The target is a pyridoxamine 5'-phosphate oxidase N-terminal domain-containing protein from Actinomycetota: MVAVRMDLDQALEFARGTQRSVLTAIRRDGRPQLSNVLHTVAPDGAVLISITADRAKYHNLRRDPWAALHVTSEDFRSYVVLEADVTLTPVATTPDDPAIDALVDYYRLAAGEHPDWTDYRRAMVADRRVLARLTPHRAYGLLERVSG

The starting binder is a 126-residue nanobody: QVQLVESGGGLVQAGGSLRLSCAASGRSVSYINVGWYRQAPGKQRELVAAINVKGKTLYGDFVKGRFTISRGNAKNTVYLQMNSLSVEDTAVYYCAAAFFPGDVSLLSLDWEYDYWGQGTQVTVSS

Predicted starting complex, target first:
């Protein structure tokens, strides 16, 4: 089976079926920095990843706002890669910051209502957590077909 | 801003029981994901039990019904009741906490937990 360029909507539909992926960001020396992440595909096709500002991926994405996201099936027979431009919310200093609203909306999308939003907001500020928003513009990979 | 302190470890005979405690400060354990992990020398850290904000639980396959995770809201503490212990349960046990939006299946993802305790040793002798 050979990886081919694929329709972006098809790749996003595959990525929507799971939350586990590998994020690639670009280091200052041009080499890749890979990490396991949880992702959520938004209704508009953006891919959302919650990260803390002390991580290497945050610093690399802030400097070079491009990423690739590798999403694979558990059996390794299907995968997609999404190449995307990245925006990051600012690191908030107060719980009522619009950046924290974005994290609340992300949590609601991924898991529904949190039992204590006030405490959640305070934690997001304390963790220096931001939302990375990936806007995919190219996809490639291999989807194993169902015979028929 | 979450601090976790494990206690209740020690030496126990095979077949015995221990109750581990994870006391939290800075945040309520009622509203965060909390997990117990263990690591034996030379082995990878592995999930023992976890509980998400909605009260759903996940157990490692090796637990086989012997352990139970629970919250004690009055003491801001998460407990791990460990019964029918065997030598293979000897390890350092760690409590961990995080705010990621976690379906129960995601509670095994140790890289998503931002707060970790220092661990408590459990030693099971035959």
């Amino acid at each position: 089976m050979v990886a081919v360029r694929m329709d972006l909507d098809q790749a996003l539909e595959f990525a929507r079926g799971t939350q586990r992926s590998v994020l690639t960001a670009i280091r200052r020396d041009g080499r890749p920095q890979l990490s396991n992440v949880l992702h959520t595909v938004a209704p508009d096709g953006a891919v959302l990843i919650s990260i803390t500002a002390d991580r290497a991926k945050y610093h690399n994405l802030r400097r070079d706002p491009w990423a690739a996201l590798h999403v694979t099936s558990e059996d390794f027979r299907s995968y997609v890669v999404l190449e995307a431009d990245v925006t990051l919310t600012p690191v908030a200093t107060t719980p009522d910051d619009p950046a924290i609203d974005a994290l609340v909306d992300y949590y609601r999308l991924a898991a529904g209502e949190h039992p204590d939003w006030t405490d959640y907001r305070r934690a997001m500020v304390a963790d220096r957590r931001v939302l990375a928003r990936l806007t995919p513009h190219r996809a490639y990979g291999l989807l194993e077909r169902v015979s028929g | 801003q979450v601090q976790l302190v494990e206690s209740g470890g020690g030496l126990v005979q095979a077949g015995g029981s221990l109750r581990l405690s994870c006391a939290a400060s800075g945040r309520s354990v009622s509203y965060i994901n909390v997990g117990w992990y263990r690591q034996a020398p030379g082995k990878q850290r592995e999930l023992v039990a976890a509980i998400n904000v909605k009260g759903k639980t996940l157990y490692g396959d090796f637990v086989k019904g012997r352990f139970t995770i629970s919250r004690g809201n009055a003491k801001n503490t998460v407990y791990l009741q460990m019964n029918s212990l065997s030598v293979e349960d000897t390890a350092v046990y760690y409590c961990a906490a995080a705010f990621f939006p976690g379906d129960v299946s995601l509670l095994s993802l140790d890289w998503e937990y931002d707060y970790w305790g220092q661990g408590t040793q459990v030693t099971v002798s035959s």

The site spans target helices (including Y106, Y107, D119, Y120, A123, M124 and D127), strands (including R20, N36, L38, S50 and R129) and the loop from G112 to D116. Numbering is sequential along each chain and follows no antibody scheme. All structures and binding outcomes here come from computation, with nothing measured. Every mutation is in the binder, and the starting design is the first lead.

Problem: What does F99I+L106R+Y115T, all in CDR3, do to binding?

Solution: It is predicted to bind far worse. In the lead, F99 rests against target Y120, A123 and M124, L106 meets target Q19 and L38, and Y115 hydrogen-bonds to target D127. The mutant cannot be placed reliably, and disturbing three contact points together may be why.

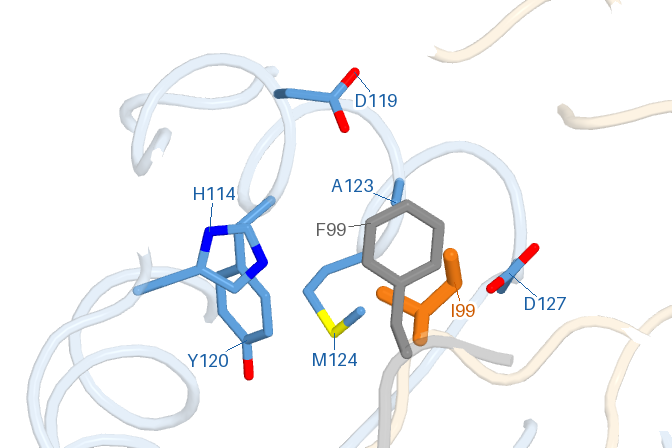
F99I is shown with the old side chain in gray, the new one in orange and target residues, including Y120, A123 and M124, in blue. Dashes in these pictures mark polar contacts in a single prediction; the text counts only contacts that most of the models share.

Problem: How does F99G+W111Q in CDR3 fare?

Solution: The predicted loss is large. Glycine removes the ring lying on the target helix, and glutamine replaces the indole against target N36. No dependable pose results, plausibly because so much aromatic surface is gone.

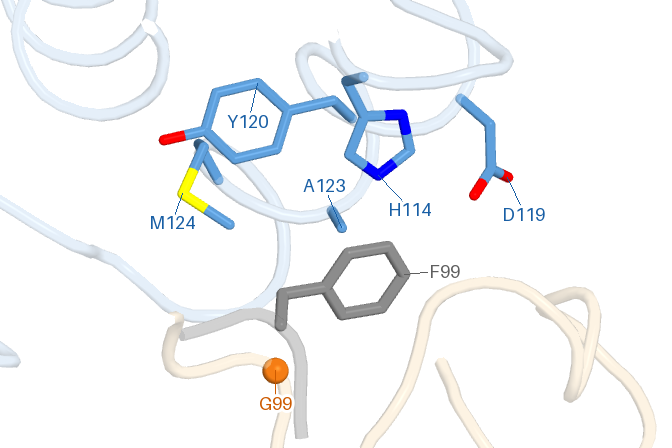
F99G is shown beside target Y120, A123 and M124.

Problem: What follows from S28T+L106V, in CDR1 and CDR3?

Solution: This mutant is predicted to bind better and becomes the current lead. S28 has no steady contact, whereas T28 grazes target D119. The smaller V106 keeps the hydrophobic contact with target L38 but leaves Q19. Elsewhere in this model, binder R27 lies against target A123 and salt-bridges to D127 instead of D119, while binder L109 meets target R20. These shifts do not clearly explain the gain.

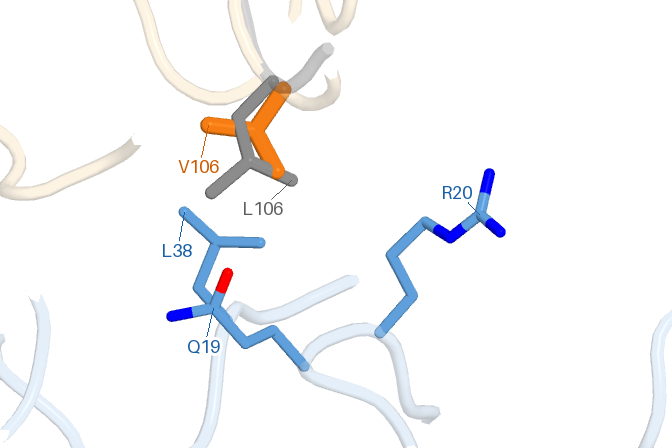
L106V is shown with target Q19, R20 and L38.

Problem: How does R27Y+Y31R+L109H, in CDR1 and CDR3, compare with the current lead?

Solution: It is expected to be a much weaker binder. Tyrosine cannot keep the R27 salt bridge to target D127, arginine replaces the ring against target P115 and D116, and histidine alters the contact with target R20. Any of these could matter, and the modelled complex is too uncertain to say which.

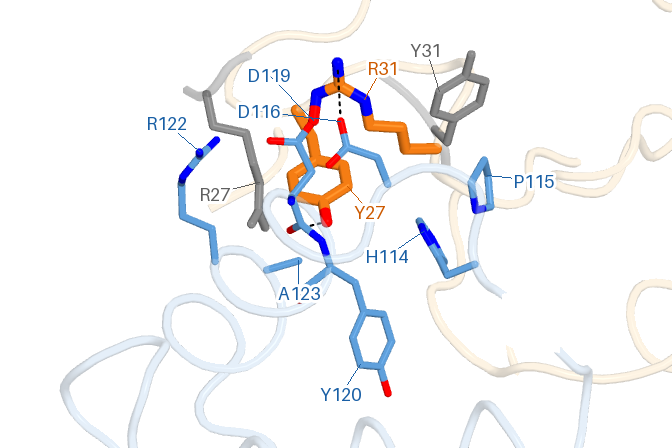
Y31R and R27Y are shown near target P115, D116, D119 and A123.

Problem: What about R27V+P101N+L109Q in the same loops?

Solution: The calculation strongly disfavors it and finds no convincing pose. Valine removes the charge paired with target D127. Polar amides replace P101, which sits against target Y106, Y107 and A110, and L109, beside target R20, so lost nonpolar contact may contribute too.

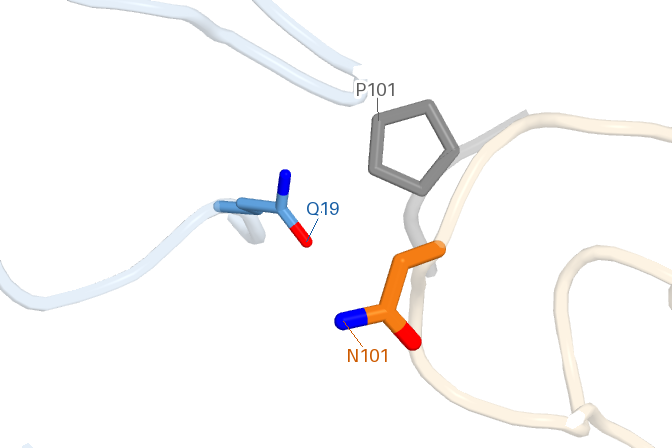
P101N is shown with target Q19, the old binder laid onto the new pose.

Problem: What is the effect of K54V+P101M, in CDR2 and CDR3?

Solution: A large loss is predicted. K54 donates a hydrogen bond to the backbone of target A111, which a valine side chain cannot do. Methionine puts a flexible chain where proline meets target Y106 and Y107. The new contacts are uncertain, and neither mutation can be singled out.

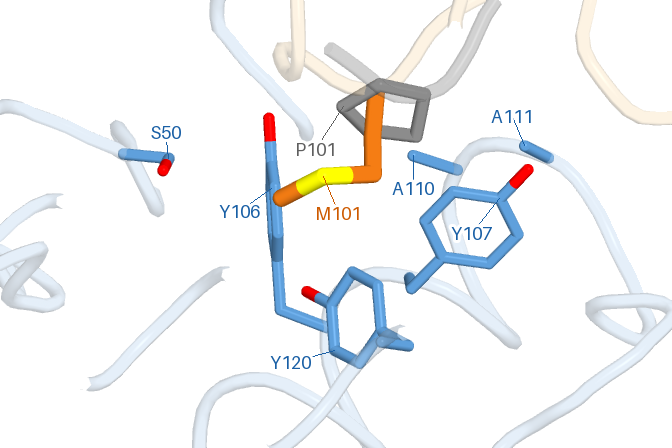
P101M is shown with target Y106, Y107 and A110.

Problem: Where does V53H+W111Y, in CDR2 and CDR3, rank?

Solution: It is predicted to bind far worse. In the lead, V53 touches target P115 and W111 covers target N36. Histidine may be too bulky or polar for the proline ring, and tyrosine brings a hydroxyl that needs a partner, but there is no trustworthy pose to confirm either idea.

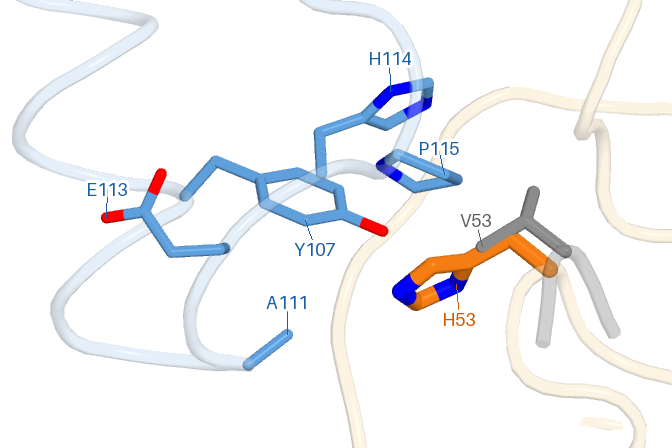
V53H is shown beside target E113, H114 and P115.

Problem: What does F100Q+P101L+E112A do in CDR3?

Solution: It gives a predicted gain, and all three mutations carry forward. F100 contacts target L38, whereas Q100 reaches target S50, Y106, Y120 and R129 and hydrogen-bonds to Y120. L101 gives up the proline's helix contacts and only brushes target L38, and A112 touches L38 more lightly than glutamate does. Binder Y31 adds contact with target H114 and a backbone hydrogen bond to D119, while binder K54 adds a bond to the backbone of target E113. Removing proline may let CDR3 seat position 100 more deeply, although no mutation is tested alone.

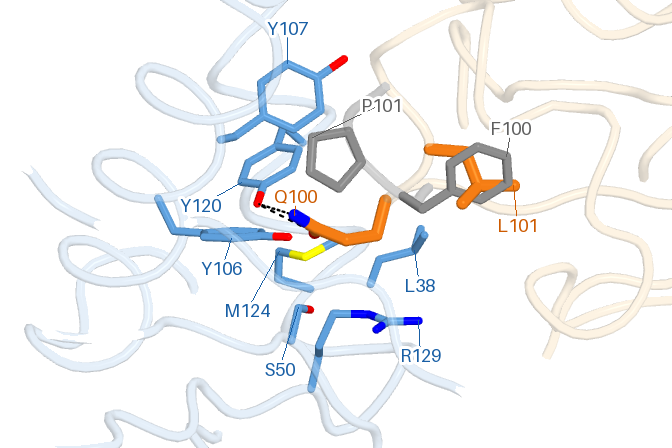
F100Q and P101L are shown among target L38, S50, Y106, Y120 and R129.

Problem: How does V29T+Y31K+G102E, in CDR1 and CDR3, perform?

Solution: A much weaker binder is expected, with no well-defined pose. In the lead, V29 meets target D119, Y31 lies along target H114, P115 and D116, and G102 skims target Y107 and A111. Lysine lacks the flat ring that probably suits this target loop, and glutamate may not fit where glycine does.

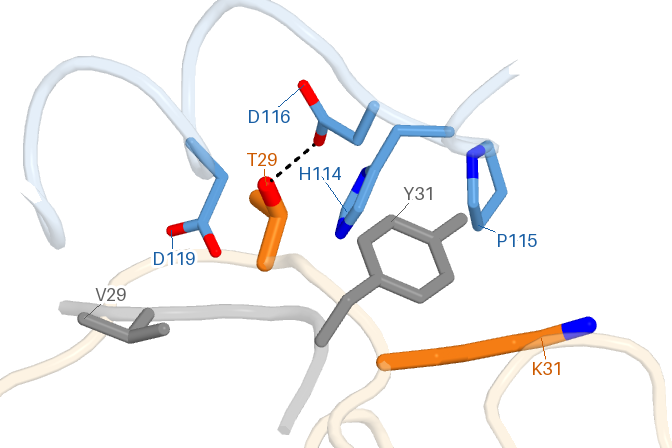
Y31K and V29T are shown with target H114, P115, D116 and D119.

Problem: What happens with K54Q+A112P, in CDR2 and CDR3?

Solution: It is heavily disfavored by the calculation. K54 hydrogen-bonds to the backbone of target A111 and E113, which a shorter, neutral glutamine may do less well. A112 hardly meets target L38, but proline could distort CDR3. The mutant's placement is too doubtful to tell.

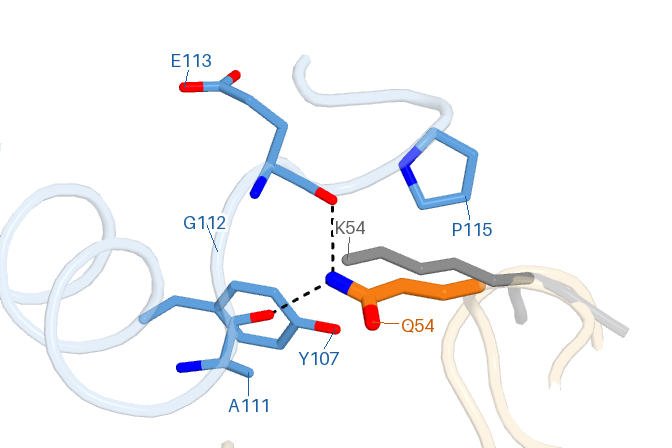
K54Q is shown beside target A111, G112 and E113.

Problem: How does S30D+S108K+Y115N, in CDR1 and CDR3, compare?

Solution: It is predicted to bind worse. D30 keeps the serine's backbone hydrogen bond to target D119 but brings negative charge near target D116 and D119. K108 replaces a serine without steady contacts and puts positive charge near target R20. N115 loses the hydrogen bond to target D127. Repulsion and the missing bond are both plausible causes.

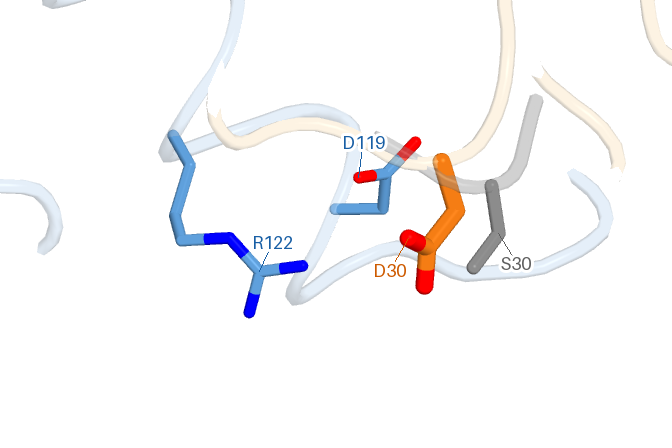
S30D is shown with target D119 and R122.

Problem: What comes of F99S+Q100F+L109F in CDR3?

Solution: The result is a large predicted loss. F99 rests on target A123, while the small S99 only skims that helix. F100 contacts target L38, S50 and R129 but lacks the glutamine's contacts with Y106 and Y120. F109, like leucine, meets target R20. Binder Y31 and K54 lose their added contacts, although binder R27 regains its salt bridge to target D119. A looser hold on the helices may explain the loss.

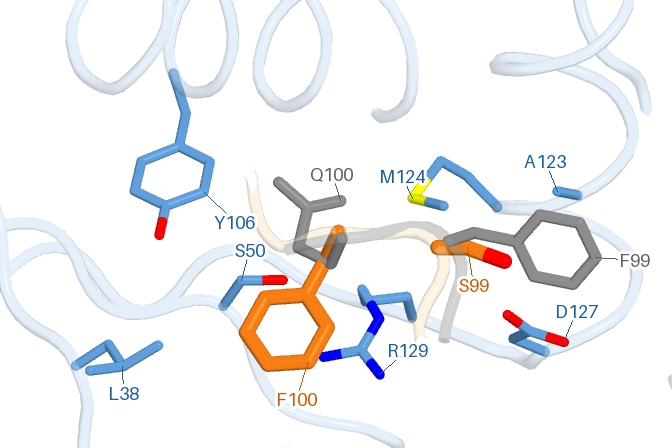
Q100F and F99S are shown with target L38, S50, A123, M124 and R129.

Problem: How does Y31E+S108F+Y115R, in CDR1 and CDR3, fare?

Solution: It is expected to be a far weaker binder, and no reliable complex emerges. Glutamate replaces the ring beside acidic target D116 and D119, where it is probably repelled. Arginine could in principle pair with target D127 in place of the tyrosine's hydrogen bond, but it does not rescue this combination. S108 has no steady contact to lose.

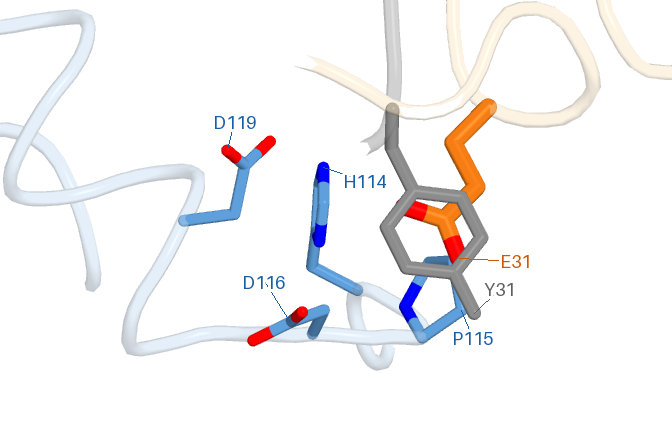
Y31E is shown beside target H114, P115, D116 and D119.

Problem: What does R27Q+Y31D+Q100V do in those loops?

Solution: It is predicted to bind much worse, with an unsettled pose. Glutamine replaces the arginine against target A126, and aspartate swaps the Y31 ring for a negative charge near target D116. Valine cannot keep the Q100 hydrogen bond to target Y120 and may be too short to compensate through packing.

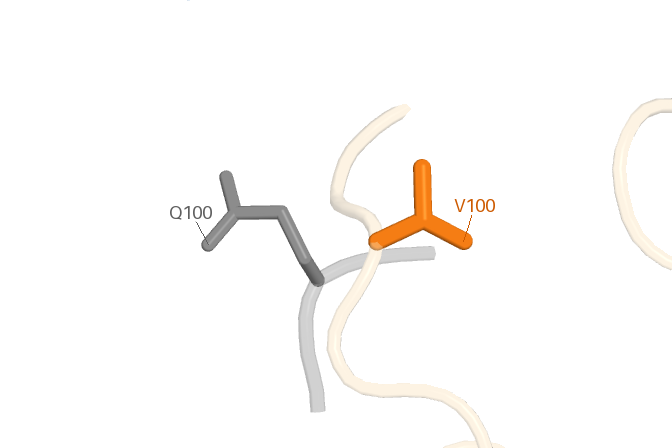
Q100V is shown with the old binder laid onto the new pose and no target residue close enough to draw.

Problem: What is the effect of Q100W+L109F+W111F in CDR3?

Solution: The calculation favors it, and it becomes the current lead. W100 gives up target Y120, keeps S50, Y106 and R129, and adds L38 and M124. F109 retains the contact with target R20, and F111 those with target N36, V37 and L38. Binder Y31 loses its backbone bond to target D119. The broad indole may fill the space between strands and helices well enough to offset the lost bonds, though the three mutations share the credit.

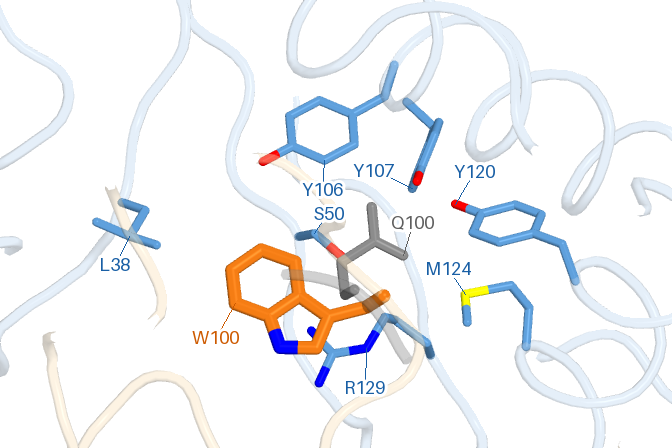
Q100W is shown among target L38, S50, Y106, M124 and R129.

The best design overall carries S28T+F100W+P101L+L106V+L109F+W111F+E112A and is predicted to bind far better than the start, with a confidently modelled interface: QVQLVESGGGLVQAGGSLRLSCAASGRTVSYINVGWYRQAPGKQRELVAAINVKGKTLYGDFVKGRFTISRGNAKNTVYLQMNSLSVEDTAVYYCAAAFWLGDVSVLSFDFAYDYWGQGTQVTVSS

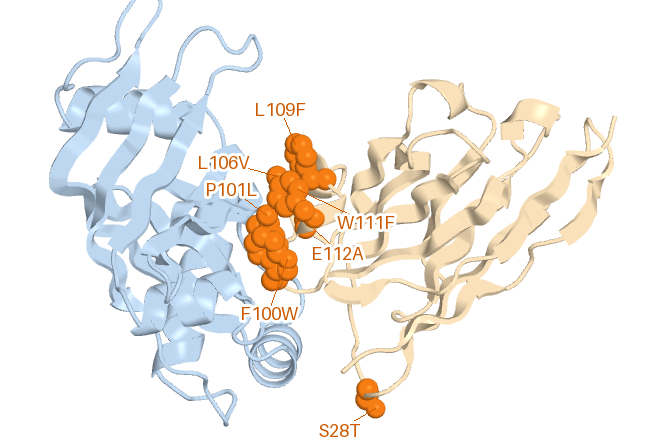
The final complex is shown with the target in pale blue, the binder in pale orange and side chains that differ from the start as orange spheres.

Because the mutations come in groups, the preferences at each position are inferences. In CDR3, the predictions favor tryptophan at 100, reaching target L38, Y106, M124 and R129, with glutamine a workable polar alternative. Around it they favor binder F99 on target A123, a small hydrophobic residue at 106 by target L38, leucine or phenylalanine at 109 by target R20, and phenylalanine or tryptophan at 111 over target N36 to L38. Binder D114 and Y115 supply polar links to target R129 and D127, respectively.

Along the target loop, the predictions favor keeping the binder's aromatic Y31, compact V53 and backbone-bonding K54. They argue against charged residues at binder position 31, smaller residues at 99, replacing Y115, and placing acids near target D116 and D119 or a base near target R20.